# Designing an antibody Fv against a DUF2087 protein

The target was a DUF2087 domain-containing protein from Ornithinimicrobium.

Target sequence: MSIDPTYPYAVPRTFQLAVPEPGCPRTATVLTEILLGDLRCRRRWLRHTQRLGGRQPNQAGVAWVLALTLWERGEIPESRRTLPRSLKDRVSRALNGRLVSASTLALFVDAFDMTEEQEQQLYAAWSADYADVPAGTEFSSLTWRSS

Starting Fv, numbered sequentially along each chain: VH: EVQLQESGPSLVKPSQTLSLTCSVTGDSNTNGFWSWIRKFPGNKLEYMGYINDNDNTEYHPSLKSRISITRDTSKNQYYLQLNSVTTEDTATYYCASDFGDVWGAGTTVTVSS VL: DIVLTQSPATLSVTPGDSVSLSCRASQSVGIELHWYQQKSHESPRLLIKYLDERESGIPSRFSGSGSGTDFTLSINSVETEDFGMYFCQQDKSYPDTFGGGTKLEIK

The predicted pose of the binder on its target:
């Protein structure tokens, strides 16, 4: 165990470890399992790419599936032929275990027409990840469709 | 460019198994999903199911108990088997790539005594 | 299953007319609504994907519009080669489904 040197004046009241960057690794694992293992989800993103993926689904293919839903909702520009950079970033963050909002996960559920069981699995993983987030980390209020 | 061709019997008796082959030729840049679709007399189209490059399949729920889609990668062929056919299975059967951007020519199968 | 209802069942027109073919979904399919043409003795041909995106090689007289549950295929100035069957198809929700078709025929 190591002591975080950012507290030079104190005998620690609690043991402090070097903390890795906050993220959602459990969420990324479940999301990847769904997008690769569920044939219907995999079929949907494969329609937008010539690359079959590997240990992760093809991120551009996934982003196109999300874009279809956002275009339907009017939430991104009418150019449906070009992916917004911010959407590509959202997909990359979600699949690589970075912090993600509940609204991003709800978008995945809606865009891929995921089952209630899959949605519950994602919510559970996301809740577990957020239990590990240090106090004081700012993020938008959570609205989860099924809870 | 990808070309698809269906082959198999044109007549099958009730209660038998319908077996069709889809032969794929040409340079394939598809996403690895191949489908079977049929068109009934009266022009109703029905999506039957698909298979991917990992032999994973998904079938229309109404057909799930009697359909099988398989493949042979060495021959670049895809197969449809439909068990226990009735006259209601009389249709033109198509194979197609992806969500329907390449179709075979179709083969008409009549189920009759 | 999502039901797609096409109307009219038959549309009789003279070459040069402009026409609209309707497809209605029993629940929203967003923009995941596609159009196929099938001429006699031919296999279906994809015309329009994702509501309004013409497939390569499709003439500009074909266009798609609509959203959610109400969709239209428009053919501006029908040509003799356009007569045949037209089907809408959705792949938003499994299983994929097709509409019952509209027959476009010469008046």
């Amino acid at each position: 165990m190591s002591i975080d040197p950012t507290y030079p004046y104190a005998v620690p009241r609690t043991f402090q470890l070097a903390v890795p960057e906050p993220g959602c690794p459990r969420t990324a694992t479940v999301l990847t399992e769904i997008l690769l293992g569920d044939l219907r989800c995999r079929r949907r993103w494969l329609r937008h790419t010539q690359r079959l993926g590997g240990r992760q689904p093809n991120q551009a293919g996934v982003a196109w599936v999300l874009a279809l839903t956002l275009w339907e909702r009017g939430e991104i520009p009418e150019s449906r032929r070009t992916l917004p950079r911010s959407l590509k970033d959202r997909v990359s963050r979600a699949l690589n275990g970075r912090l993600v909002s509940a609204s991003t996960l709800a978008l995945f559920v809606d865009a891929f027409d995921m089952t209630e069981e899959q949605e519950q699995q994602l919510y559970a993983a996301w809740s577990a990840d957020y239990a590990d987030v240090p106090a004081g980390t700012e993020f938008s209020s959570l609205t989860w469709r099924s809870s | 460019e990808v070309q698809l061709q269906e082959s198999g019997p044109s007549l099958v008796k009730p209660s038998q198994t319908l077996s069709l082959t889809c032969s794929v030729t040409g340079d394939s840049n598809t996403n690895g999903f191949w489908s079977w679709i049929r068109k009934f007399p009266g022009n109703k189209l029905e999506y039957m199911g698909y298979i991917n490059d990992n032999d994973n399949t998904e079938y229309h729920p109404s057909l799930k108990s009697r359909i099988s889609i398989t493949r042979d990668t060495s021959k670049n062929q895809y197969y449809l088997q439909l068990n226990s056919v009735t006259t209601e299975d009389t249709a033109t059967y198509y194979c197609a790539s992806d969500f329907g951007d390449v179709w075979g020519a179709g083969t008409t199968v009549t189920v009759s005594s | 299953d999502i039901v797609l209802t096409q109307s009219p069942a038959t549309l009789s027109v003279t070459p040069g007319d402009s026409v609209s073919l309707s497809c209605r979904a029993s629940q929203s399919v967003g923009i995941e609504l596609h159009w196929y043409q099938q001429k006699s003795h031919e296999s279906p041909r994809l015309l329009i994907k994702y509501l309004d995106e013409r497939e390569s090689g499709i003439p500009s007289r074909f266009s798609g519009s609509g959203s959610g549950t109400d969709f239209t295929l428009s053919i501006n100035s029908v040509e003799t080669e356009d007569f045949g069957m037209y089907f809408c198809q959705q792949d938003k929700s499994y299983p994929d489904t097709f509409g019952g078709g509209t027959k476009l025929e010469i008046k």

Nothing was measured in a laboratory; both the structures and the effects of mutations were computed.

## The CDR2 and CDR3 loops

Round 1 combined VL E53H/D91N/D96Y. VL E53 had grazed target R81, while VL D91 formed a salt bridge with target R47 and VL D96 with target R43 and R47. Relative to the starting design, predicted affinity was sharply lowered, and the mutations were dropped. The variant could not be placed reliably on the target. Removing both carboxylates beside the arginines may have been too costly, although no single mutation could be blamed.

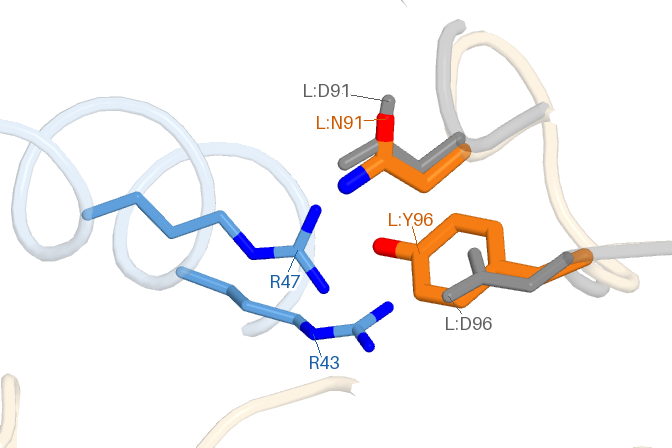
VL D91N/D96Y overlaid on the earlier pose near target R43 and R47, with old side chains gray, new ones orange and target residues blue. Dashes in these pictures mark polar contacts in a single prediction; the text follows the consensus of the predictions, so the two can differ.

Round 2 paired VH N52W with VL Y94Q. The asparagine had brushed target L39 and R42, and the tyrosine had rested against target R40. The result was much poorer predicted binding, so the starting design stayed. Again no dependable pose emerged, leaving crowding by tryptophan and loss of aromatic packing as possible causes.

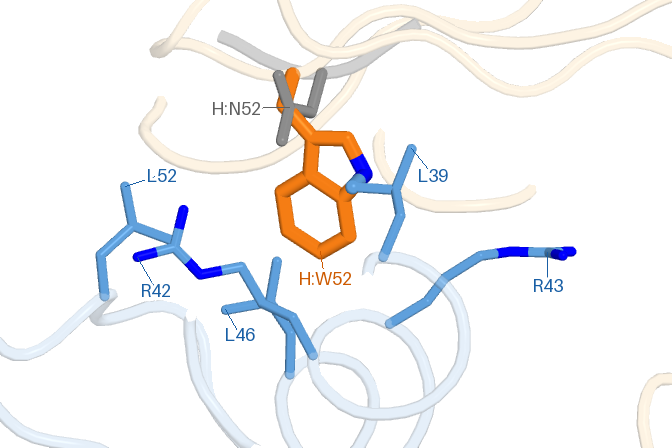
VH N52W with target L39, R42, R43, L46 and L52.

Round 3 introduced VH F99L and VL S93K, replacing a ring packed against target R47 and a serine hydrogen-bonded to target D113. With these applied, predicted binding was enhanced, and the variant became the working design. The leucine still lay against target R47, while the lysine only skimmed target D113. Attraction between these opposite charges may have helped, but the two mutations were not tested separately.

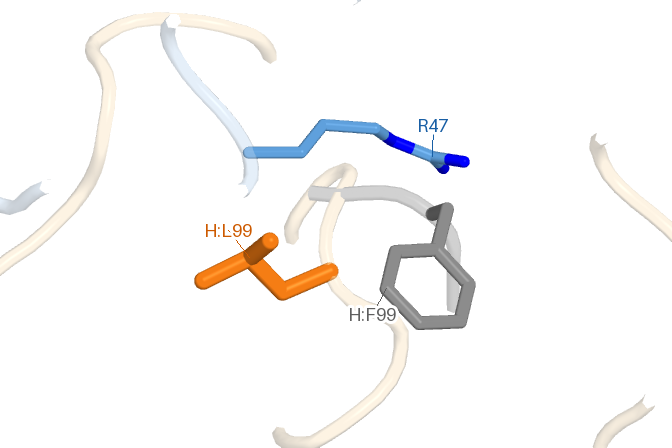
VH F99L beside target R47.

## The light chain at target R44, H48 and L68

Round 4 tested VL E32Y in CDR-L1, where glutamate had formed a salt bridge with target R44 and touched target L68. Introducing it increased predicted affinity, and it was carried forward. Tyrosine packed against target R44, suggesting that a broad ring suited this arginine better than a countercharge did. The gain came even though VL S28 and K92 lost their bonds to target E72, and VL K92 now lay near the like-charged target R44.

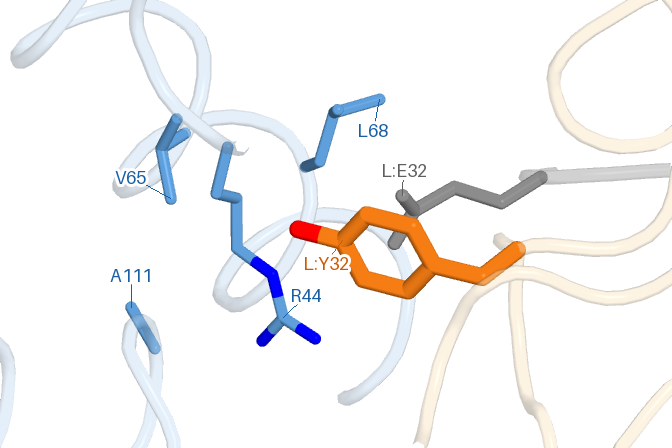
VL E32Y with target R44, V65, L68 and A111.

Round 5 made VL Y50A in CDR-L2. The tyrosine had packed against target H48 and L68, with a backbone hydrogen bond to target R80. The mutation made for a far worse predicted binder and was discarded. Alanine scarcely reached target R47 and H48, and the pose shifted: VH F33 left target R43 and L46 for R42. The ring had probably helped to seat the whole Fv.

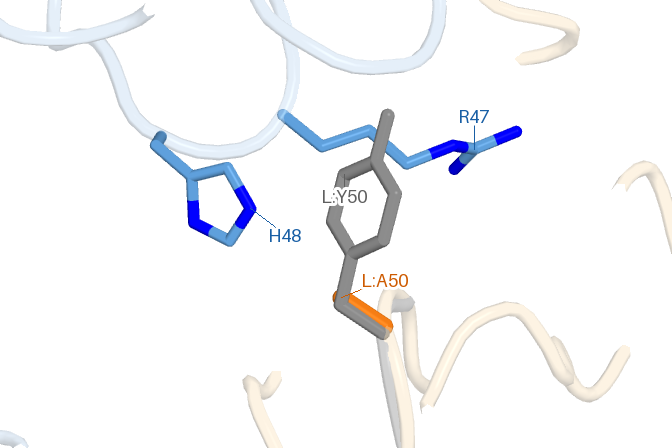
VL Y50A near target R47 and H48, with the previous binder overlaid on the new pose.

## Contacts around target L39 and the arginines

Round 6 examined VH N56H in CDR-H2, where asparagine lay against target L39. Compared with the working design, predicted affinity was lowered, so asparagine stayed. Histidine touched the same leucine, and the contacts did not explain the loss.

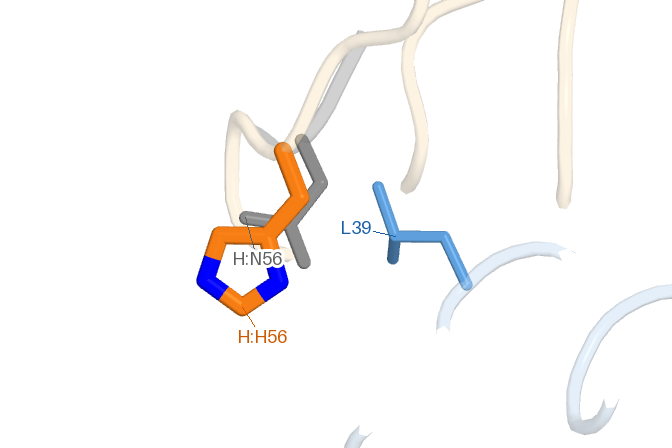
VH N56H beside target L39.

Round 7 joined VH E58D to VL I31L/K92R. VH E58 had formed a salt bridge with target R40, VL I31 had touched target L68, and VL K92 had made a backbone hydrogen bond to target R44. The outcome was improved predicted binding, and all three entered the working design. Aspartate kept the salt bridge, and leucine spread across target L68, W71 and E72. Arginine retained the backbone bond, still near the positive charge of target R44, and added a salt bridge and a hydrogen bond to target D110. Wider packing and the new charge pair were both plausible contributors.

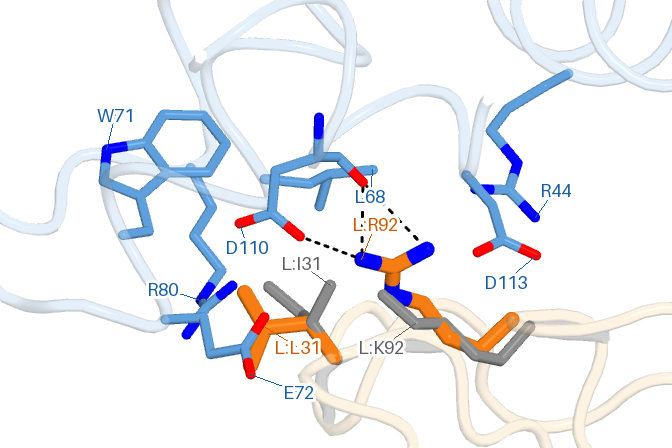
VL K92R/I31L with target R44, L68, W71, E72, R80, D110 and D113.

Round 8 tried VL D96Q in CDR-L3, at the aspartate bridging target R43 and R47. With it applied, predicted binding was roughly maintained, and the working design stood. Glutamine made only glancing contact with target R43, while VL R92 gained a salt bridge to target E72. That gain, or the remaining acids near target R47, may have cushioned the loss.

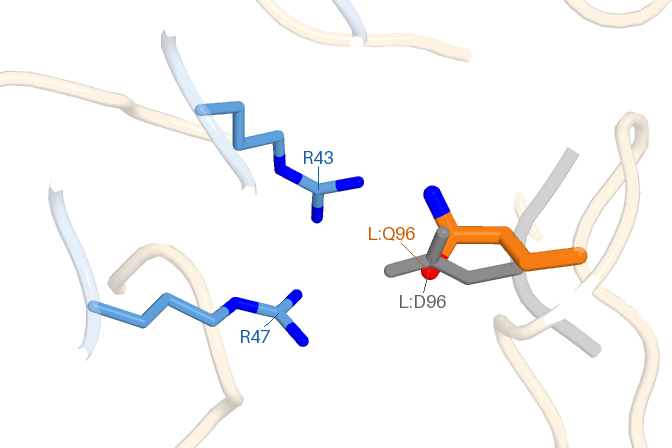
VL D96Q with target R43 and R47.

Round 9 combined VH N56G with VL Y32V/Y50H. The asparagine had touched target L39, VL Y32 had covered target R44 and L68, and VL Y50 had covered target H48 and L68. Introducing these greatly decreased predicted affinity, and none was kept. Glycine and valine made no lasting contact, while histidine packed against target R47 and H48 but missed L68. New bonds from VL R92 to target E72 and VL Y94 to target D113 did not compensate. Lost tyrosine packing was a likely cause, consistent with rounds 4 and 5.

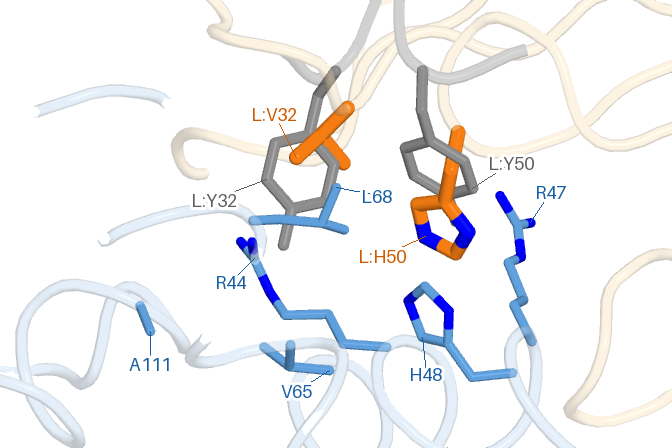
VL Y50H/Y32V with target R44, R47, H48, V65, L68 and A111.

## The heavy chain near target L46 and L52

Round 10 made VH G32H/D53Q, in CDR-H1 and CDR-H2, where neither residue had held a stable contact. The pair made for an essentially unchanged predicted binder and was not adopted. Histidine packed against target L46, Q50 and L52 and hydrogen-bonded to the target T49 backbone, while glutamine reached target L52. Added contact with this target loop apparently brought little net benefit.

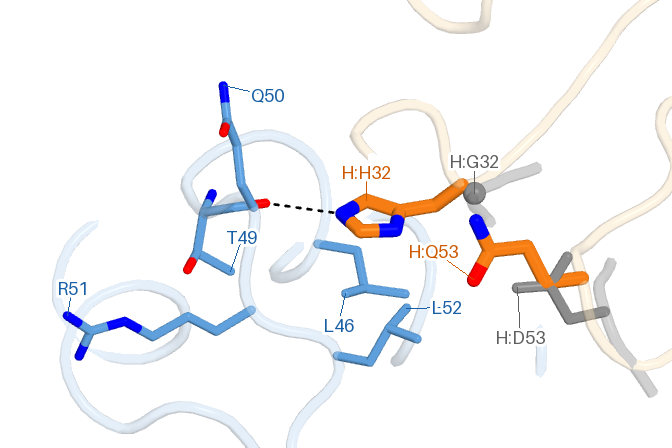
VH G32H/D53Q with target L46, T49, Q50, R51 and L52.

Round 11 took VH G32H alone, again replacing the glycine that lacked a steady partner. Relative to the working design, predicted affinity was neither raised nor lowered, and glycine stayed. Histidine lay against target L46 and L52, suggesting that the site had room for a ring without needing one.

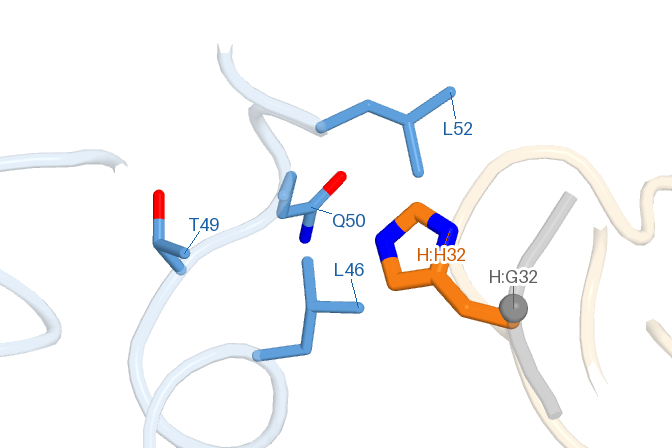
VH G32H with target L46, T49, Q50 and L52.

Round 12 tested VH G32H/N56E, changing both that glycine and the asparagine on target L39. Predicted binding was largely unaffected, and the pair was set aside. Histidine again met target L46 and L52, and glutamate preserved the contact with target L39, so it seemed an even exchange for asparagine.

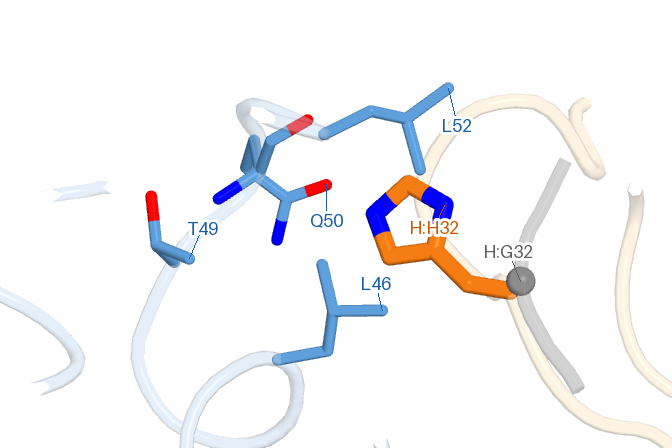
VH G32H, as modelled in round 12, with target L46, T49, Q50 and L52.

## The surface around target R40

Round 13 paired VH T30K with VL Y94F. Threonine had grazed target Q50, and tyrosine had packed against target R40. With both applied, predicted binding was maintained, and the working design remained. Lysine found no regular partner, while phenylalanine kept the packing, suggesting that the hydroxyl was dispensable. Elsewhere, gains such as a salt bridge from VH D53 to target R42 accompanied lost hydrogen bonds to target R44 and D110.

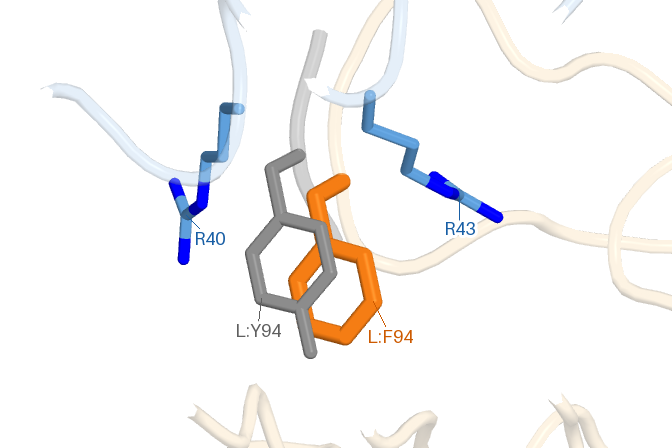
VL Y94F with target R40 and R43.

Round 14 made VL D91E/Y94W. The aspartate had bound target R47 through a salt bridge and target R44 through a backbone hydrogen bond; the tyrosine lay on target R40. Introducing the pair left predicted affinity about the same, and it was not retained. Glutamate kept the salt bridge but not the backbone bond, and tryptophan covered target R40 and R43. Target R47 gained hydrogen bonds, while VL K93 lost a salt bridge to target D113. Conserving the charge and the ring probably preserved what mattered.

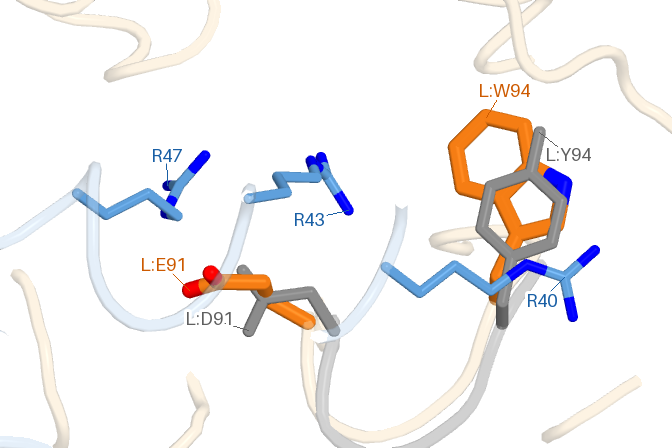
VL D91E/Y94W with target R40, R43 and R47.

Round 15 isolated VH N56E, at the asparagine touching target L39. It made for a comparable predicted binder, so the working design was kept. Glutamate held that contact and added a salt bridge to target R42, whose benefit may have been offset by the cost of stripping water from the charges.

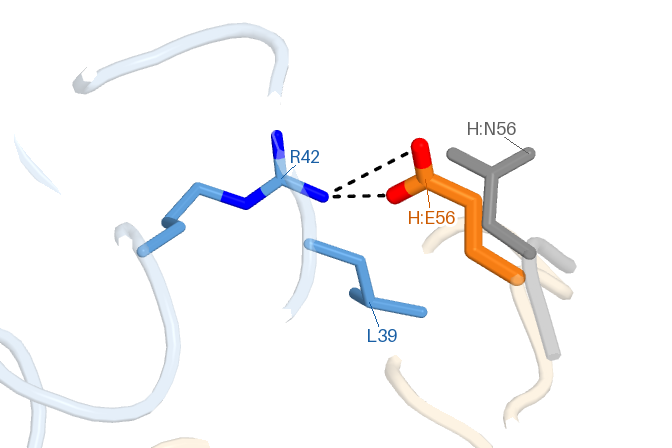
VH N56E with target L39 and R42.

## What the target wants from a binder

The best design was that of round 7, carrying VH E58D/F99L and VL I31L/E32Y/K92R/S93K. It had a confidently modelled interface and was predicted to bind far better than the start.

Final sequence: VH: EVQLQESGPSLVKPSQTLSLTCSVTGDSNTNGFWSWIRKFPGNKLEYMGYINDNDNTDYHPSLKSRISITRDTSKNQYYLQLNSVTTEDTATYYCASDLGDVWGAGTTVTVSS VL: DIVLTQSPATLSVTPGDSVSLSCRASQSVGLYLHWYQQKSHESPRLLIKYLDERESGIPSRFSGSGSGTDFTLSINSVETEDFGMYFCQQDRKYPDTFGGGTKLEIK

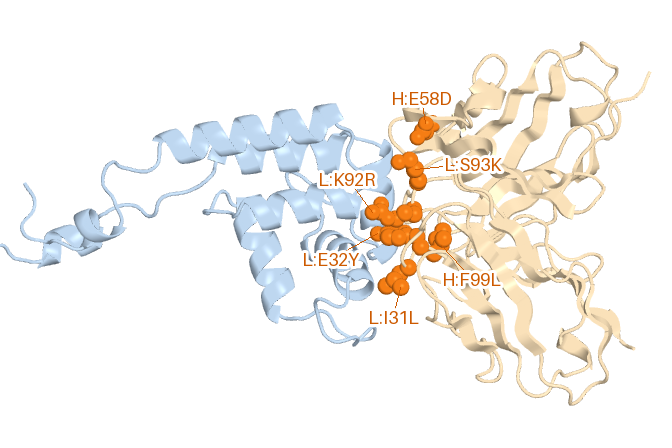
The final complex, with the target pale blue, the Fv pale orange and side chains that differ from the start as orange spheres.

The predictions favored meeting the target's arginine-rich helix with both acids and rings. VH D58, VH D98 and VL D91 paired with target R40, R43 and R47, although the neighboring VL D96 tolerated glutamine. VH F33 and Y50 covered target L39 and R43, and VL 94 accepted any of the aromatics tried against target R40.

The clearest computed preferences were for tyrosine at VL 32, against target R44, and at VL 50, against target H48 and L68. The favored combinations also placed leucines at VL 31 and VH 99, and positive side chains at VL 92 and 93 facing target D110 and D113.

The predictions argued against shrinking the VL 32 and 50 tyrosines or placing histidine at VH 56 and, less certainly, against neutralizing VL D91 and D96 together or combining VH N52W with VL Y94Q. Extra contacts with target R42 or L52 offered no predicted advantage.